Client: What surface does this minibinder cover? The target is a bacterial ABM domain-containing protein, or possibly one domain of it.

Target: MKKIFHLQVENKNSDRLVDAIKHEIRKYIKRERAKKTPEGFHFWEFECRFGETSENAEAVHQADLSEEIDKAHSAKWSECYVEIIAVPAKKPATPAKVVEEKK

Starting binder: GRRLTFEYLDFDVYASFDEEDKKYPVLYPYYDENDRFYEGYARVKASNERELKRKIKRIIREVLAAQ

Modelled complex:
């Protein structure tokens, strides 16, 4: 995904726009996670960039996208640029390990 | 046929078989009650798909109980 989202639209609630953007991003990631990985890989990881424009966008972790969108909304940005590139991986980049905690 | 995906209690689950250690690396991404994103991960030993799903569902219920 390489997309500009509008955070302010005439006759639309901006909080609802933010919620719709977050939903679209989660839906996109879910579709990409469902795709078959290349042999030797088990997961899709996502390299993300976020900013006001594509030219000034900076790398962000997937877990931080929601917070960055909220910050842009609070700062009254008219739009934001979101870039999400699926990359095959053997292990998750941000693990929450629970296997050894089971009894 | 060594790949499994399903939904359980609003978790999306992705599992595939790893021939190197004969286990299933399992990813179950989720959001907590504060809308914080996590990538849940476990390596699960299972002889068949039914056993695998049962173990993953137990892991997910334990994650929910710990919140």
């Amino acid at each position: 995904m390489k997309k500009i989202f509008h955070l302010q639209v005439e006759n639309k609630n901006s909080d609802r726009l933010v919620d719709a953007i977050k939903h679209e991003i989660r839906k996109y990631i879910k579709r990409e996670r469902a795709k078959k990985t290349p042999e030797g890989f088990h997961f899709w990881e996502f390299e993300c960039r976020f900013g006001e424009t594509s030219e000034n966008a900076e790398a962000v972790h997937q877990a931080d996208l929601s917070e960055e969108i909220d910050k842009a909304h609070s700062a009254k940005w008219s739009e934001c640029y979101v870039e999400i590139i699926a990359v095959p991986a053997k292990k998750p980049a941000t693990p929450a390990k629970v296997v050894e905690e089971k009894k | 046929g060594r790949r499994l995906t399903f939904e359980y209690l609003d978790f999306d689950v992705y599992a595939s078989f790893d021939e190197e250690d004969k286990k299933y690396p399992v990813l179950y991404p989720y959001y907590d009650e504060n809308d914080r994103f996590y990538e849940g991960y476990a390596r699960v030993k299972a002889s068949n798909e039914r056993e695998l799903k049962r173990k993953i569902k137990r892991i997910i219920r334990e994650v929910l109980a710990a919140q």

Consultant: The binder's strands lie across a helical face rich in lysine and arginine, a neighbouring strand bearing the target's His42 and Phe43, and part of its C-terminal tail. The structures and all changes in binding are computed, with nothing measured experimentally.

Client: What does Pro25→Leu do in the binder's third strand?

Consultant: Predicted affinity rises, and this mutant becomes the parent, the best design so far. Both side chains rest against the target's His42 and Phe43, but leucine may fit them better and suit a strand better. The binder's Arg3 also gains hydrogen bonds to target Thr37 and the nearby backbone, although its Tyr41 slips off target Phe43.

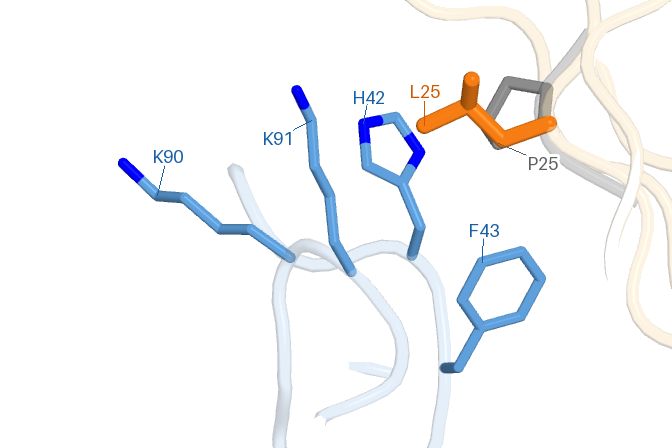
Pro25→Leu beside target His42, Phe43, Lys90 and Lys91, with the old side chain gray, the new one orange and target residues blue. Throughout, dashed lines are the polar contacts of just the one model drawn; the discussion ignores those that don't recur across predictions.

Client: And Asp12→Phe, in the second strand?

Consultant: Predicted affinity falls. Aspartate both touches the target's Lys30 and forms a salt bridge with it, whereas phenylalanine can only touch it. Losing that charge pairing probably matters, and the binder's Arg3 also gives up its hydrogen bonds to the target backbone. Asp12 stays.

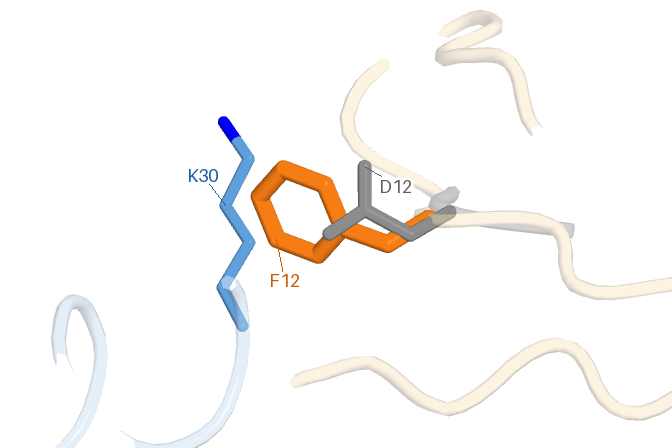
Asp12→Phe with target Lys30.

Client: How about Tyr14→Gln, along the same strand?

Consultant: It lowers predicted affinity, so tyrosine remains. The ring lies against the target's Arg33, plausibly offering a broad surface that glutamine cannot. The mutant has no reliably modelled binding position, so its contacts cannot be described.

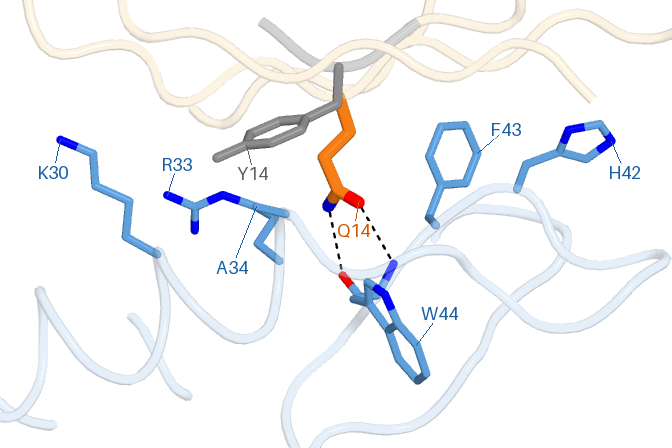
Tyr14→Gln with target Lys30, Arg33, Ala34 and Phe43 among the surrounding residues.

Client: What happens with Asp18→Glu?

Consultant: Predicted affinity holds steady. Either acid leans on the target's His42 from the second strand, and the binder's Tyr41 regains target Phe43. The extra length brings no evident benefit, and the parent stands.

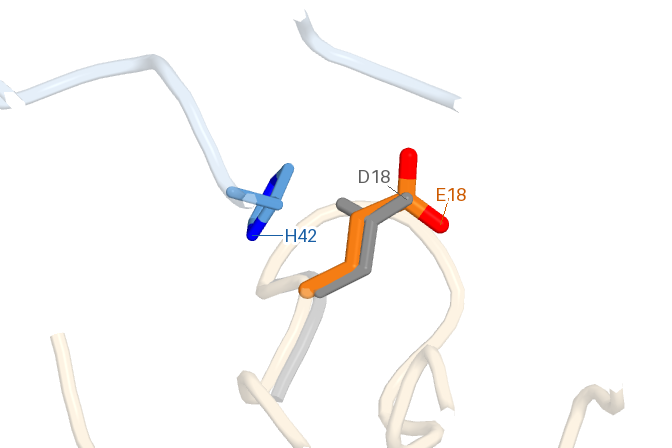
Asp18→Glu next to target His42.

Client: And Phe37→Tyr, in the fourth strand?

Consultant: Here predicted affinity rises. The ring still sits against the target's helical Gln62 and Ala63, while the tyrosine now hydrogen-bonds to target Arg33 and Gln62. Its hydroxyl seems to satisfy polar neighbours without sacrificing the ring's fit. This is the new parent.

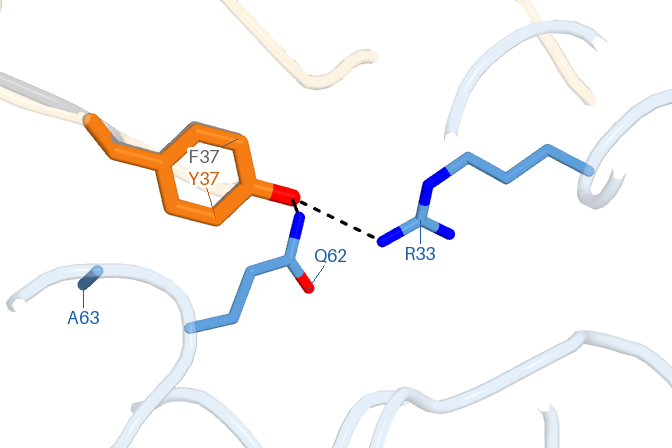
Phe37→Tyr with target Arg33, Gln62 and Ala63.

Client: What about Lys45→Arg, in the loop after that strand?

Consultant: There is no real change in predicted affinity. Both residues hydrogen-bond to the target's Glu101 through backbone, which may explain why the side chain makes little difference. Lysine stays.

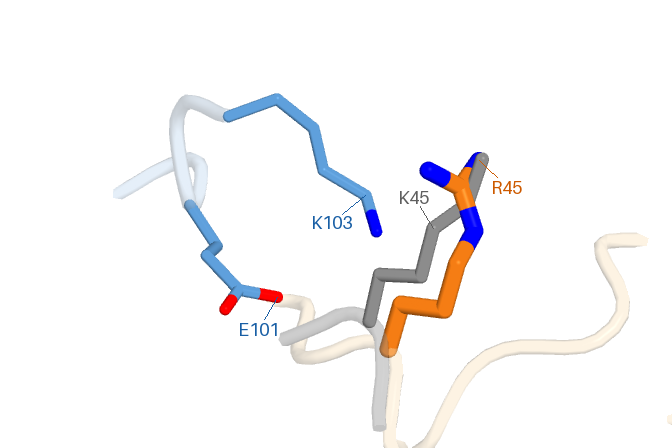
Lys45→Arg near target Glu101 and Lys103.

Client: How does Arg61→Asp fare, in the binder's helix?

Consultant: Predicted affinity is about the same, and the parent is kept. Neither residue has a lasting contact with the target. The binder's fourth strand lets go of target Val98 and Val99, which suggests this stretch of tail contributes little.

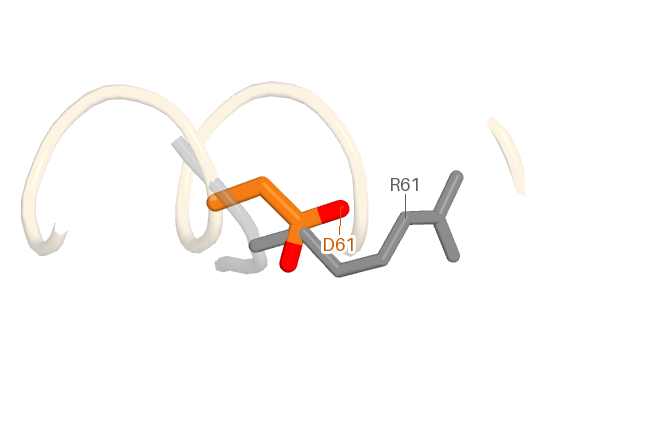
Arg61→Asp, with no target residue close enough to draw.

Client: What comes of Arg3→Gln/Arg43→Glu?

Consultant: Predicted affinity rises, and both substitutions enter the parent. In the first strand, glutamine keeps arginine's hydrogen bond to target Thr37. In the fourth, Arg43's backbone bond to target Val99 and salt bridge to Glu100 give way to glutamate touching target Ala96. The binder's Asp21 and Leu25 also engage target Lys91. Shedding positive charge may suit this basic surface, but neither substitution can be credited alone.

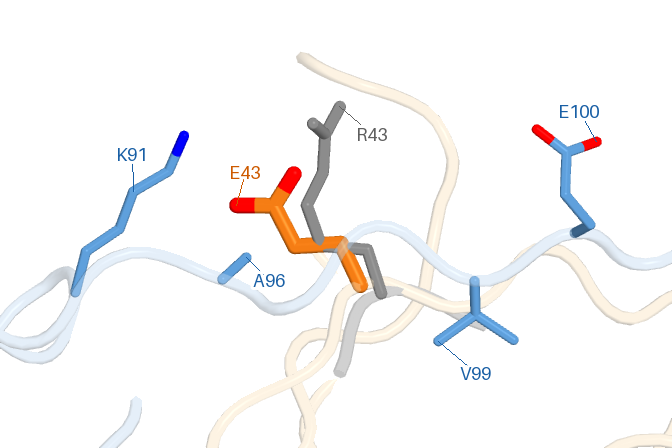
Arg43→Glu with target Lys91, Ala96, Val99 and Glu100.

Client: And Tyr14→Asp?

Consultant: Predicted affinity falls sharply, so Tyr14 is retained. Tyrosine lies against the target's Arg33 and Phe43. Aspartate still touches Phe43 and forms a salt bridge with Arg33, but the binder's Glu39 loses its own bridge to that arginine. Together with the glutamine mutant, this suggests that a smaller polar group cannot replace the ring, even with a complementary charge.

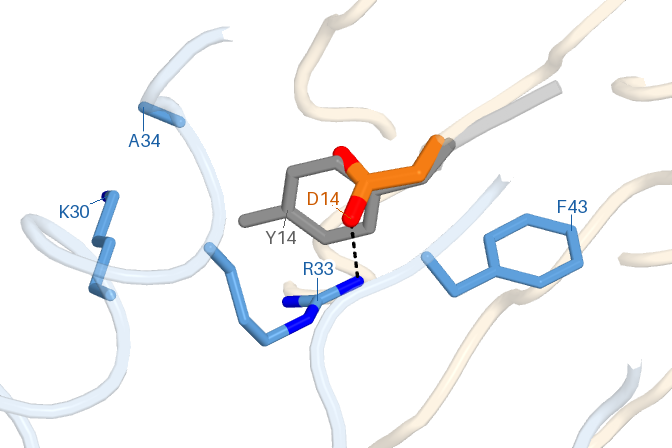
Tyr14→Asp with target Lys30, Arg33, Ala34 and Phe43.

Client: What does Leu27→Ala/Arg36→Asn give?

Consultant: A fall in predicted affinity, so neither is kept. Leucine in the third strand reaches the target's Phe43 and Pro92, while alanine reaches only Phe43. The bridge from binder Asp21 to target Lys91 also disappears. Position 36 has no stable target contact either way, making reduced hydrophobic contact the likelier cause, though the pair leaves that unproven.

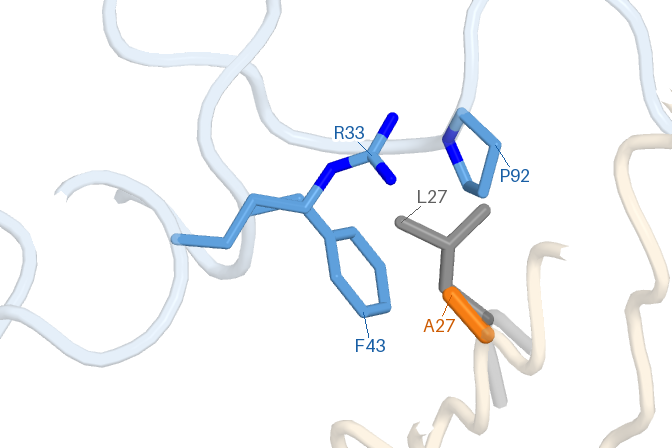
Leu27→Ala with target Arg33, Phe43 and Pro92.

Client: How about Glu43→Leu?

Consultant: Predicted affinity barely moves, and glutamate stays. Leucine trades contact with the target's Ala96 for a brush against Glu101, and the binder's Asp21 and Leu25 release target Lys91. An acid at binder position 43 therefore appears dispensable.

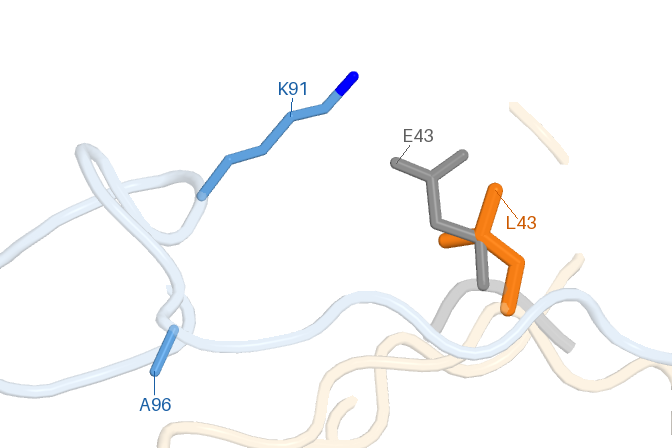
Glu43→Leu near target Lys91 and Ala96.

Client: And Tyr31→Asn, in the third strand?

Consultant: With that, predicted affinity falls. Tyrosine rests on the target's Arg26, whereas asparagine finds no regular partner. The binder shifts, breaking the salt bridge from its Asp35 to target Arg26 and the hydrogen bond from its Tyr37 to target Arg33. The ring, which is retained, probably helps seat this edge of the interface.

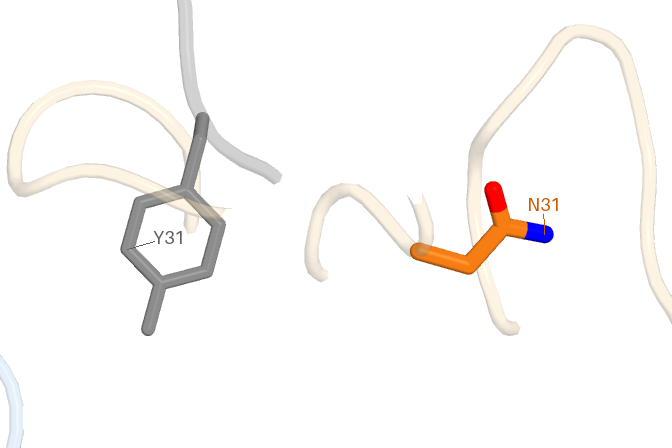
Tyr31→Asn, with the old binder overlaid on the new pose and no target residue near enough to draw.

Client: What is the effect of Glu39→Arg?

Consultant: Predicted affinity goes down. This fourth-strand glutamate pairs with the target's Arg33, and arginine pairs with target Glu45 instead. The bridges are apparently not equivalent, perhaps because the new one brings positive charge close to Arg33. The parent keeps Glu39.

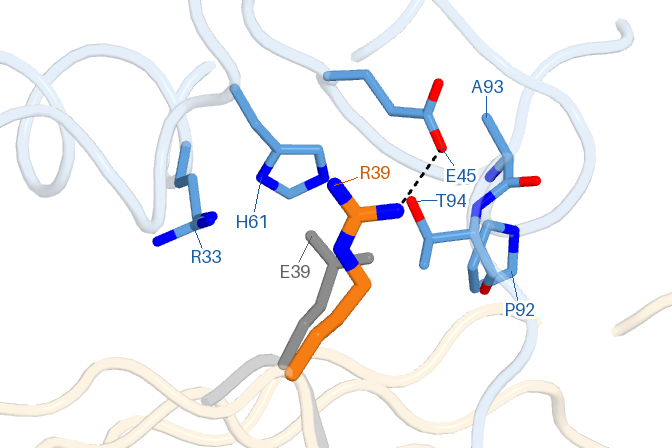
Glu39→Arg with target Arg33, Glu45 and Thr94 among its neighbours.

Client: And Lys45→Ala?

Consultant: That leaves predicted affinity essentially level. Lysine only grazes the target's Glu101 in this parent, and alanine makes no persistent contact. As with arginine, this loop side chain seems to matter little, and the parent is unchanged.

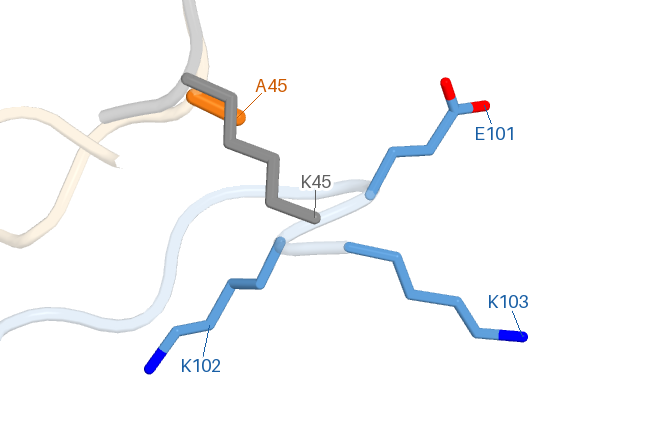
Lys45→Ala near target Glu101, Lys102 and Lys103.

Client: What about Pro29→Thr, in the third strand?

Consultant: Predicted affinity rises, making this the parent. The contacts do not explain it: proline touches the target's Arg33, threonine has no consistent partner, and the binder's Asp35 moves near the like-charged target Asp19. Threonine generally suits strands better than proline, so the benefit could lie in the binder's own structure.

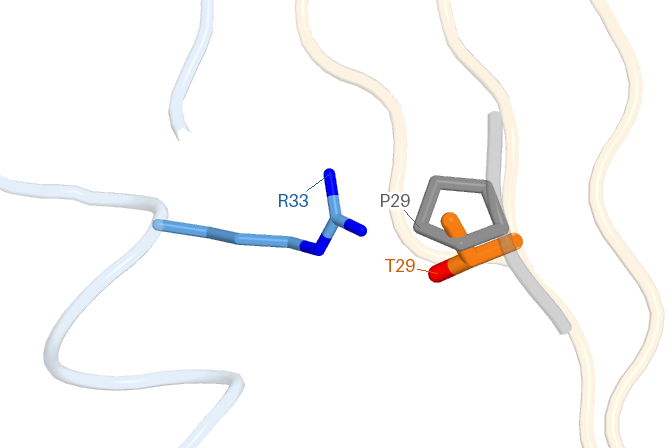
Pro29→Thr beside target Arg33.

Client: How does Gly40→Val/Glu62→Arg do?

Consultant: Predicted affinity drops, and both are set aside. Neither original residue holds a target contact. Valine in the fourth strand just brushes target Lys97, arginine in the helix engages nothing steadily, and the binder's Tyr41 loses target Ala96. Added bulk or positive charge near the lysine-rich tail could be responsible, but the two cannot be separated.

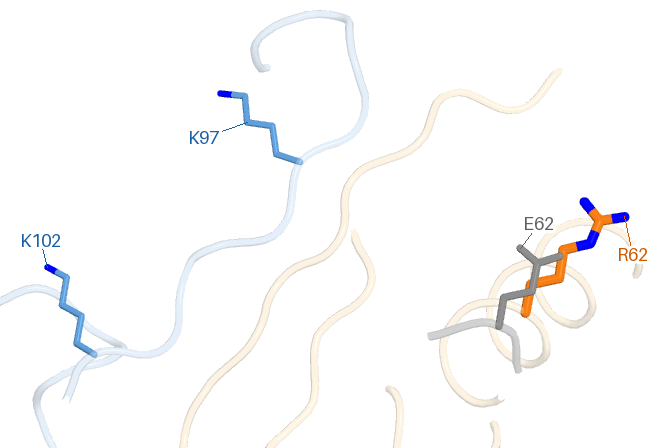
Glu62→Arg with target Lys97 and Lys102.

Client: And Glu39→Leu?

Consultant: This lowers predicted affinity. Glutamate bridges to the target's Arg33 and hydrogen-bonds to its Thr94, whereas leucine hardly reaches Arg33. The binder shifts and its Tyr41 leaves target Ala96. Since both arginine and leucine break the Arg33 pairing, the acid looks important and stays.

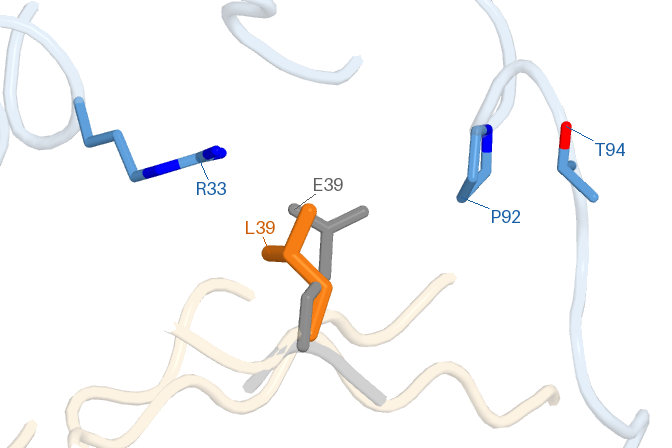
Glu39→Leu with target Arg33, Pro92 and Thr94.

Client: What happens with Tyr38→Gln?

Consultant: Predicted affinity is much as before, so it is not adopted. Neither side chain at this fourth-strand position holds on to the target. The binder does shift: its Asp35 leaves target Asp19 and Lys22, while its Tyr41 and Ala42 engage target Val98 and Val99 at the expense of Ala96. These changes may offset each other.

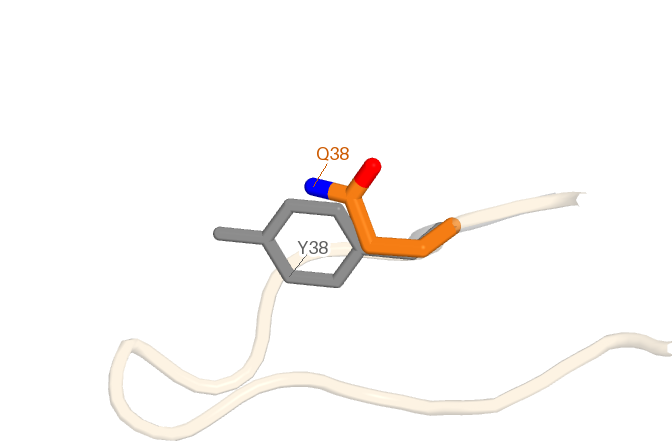
Tyr38→Gln, with no target residue within drawing range.

Client: Which design comes out best overall?

Consultant: The one carrying Arg3→Gln/Pro25→Leu/Pro29→Thr/Phe37→Tyr/Arg43→Glu. Its predicted affinity is far above that of the starting design, and its interface is modelled with confidence.

Final binder: GRQLTFEYLDFDVYASFDEEDKKYLVLYTYYDENDRYYEGYAEVKASNERELKRKIKRIIREVLAAQ

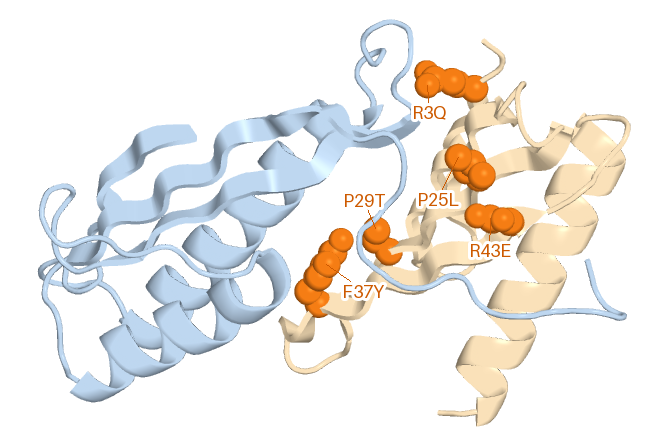
The whole final complex, with the target pale blue, the binder pale orange and side chains that differ from the start as orange spheres.

Client: So what does this target want from a binder?

Consultant: The predictions favor acids and aromatic rings against its basic helix. Binder Asp12 pairs with target Lys30 and Glu39 with target Arg33, while binder Tyr14 and Tyr31 lie against target Arg33 and Arg26. Binder Glu7 and Asp35 add salt bridges, though no mutant tests them. At binder position 37, tyrosine is favored for combining ring contact with hydrogen bonds to target Arg33 and Gln62.

Around the target's His42, Phe43 and Pro92, the predictions favor leucine at binder position 25 and probably at 27. They also prefer threonine to proline at 29, and Gln3 with Glu43 to the original arginines. Binder positions 18, 38, 45 and 61 tolerate the substitutions tried. They argue against replacing the acids at 12 and 39, or trading the rings at 14 and 31 for smaller polar groups, even where a new salt bridge forms.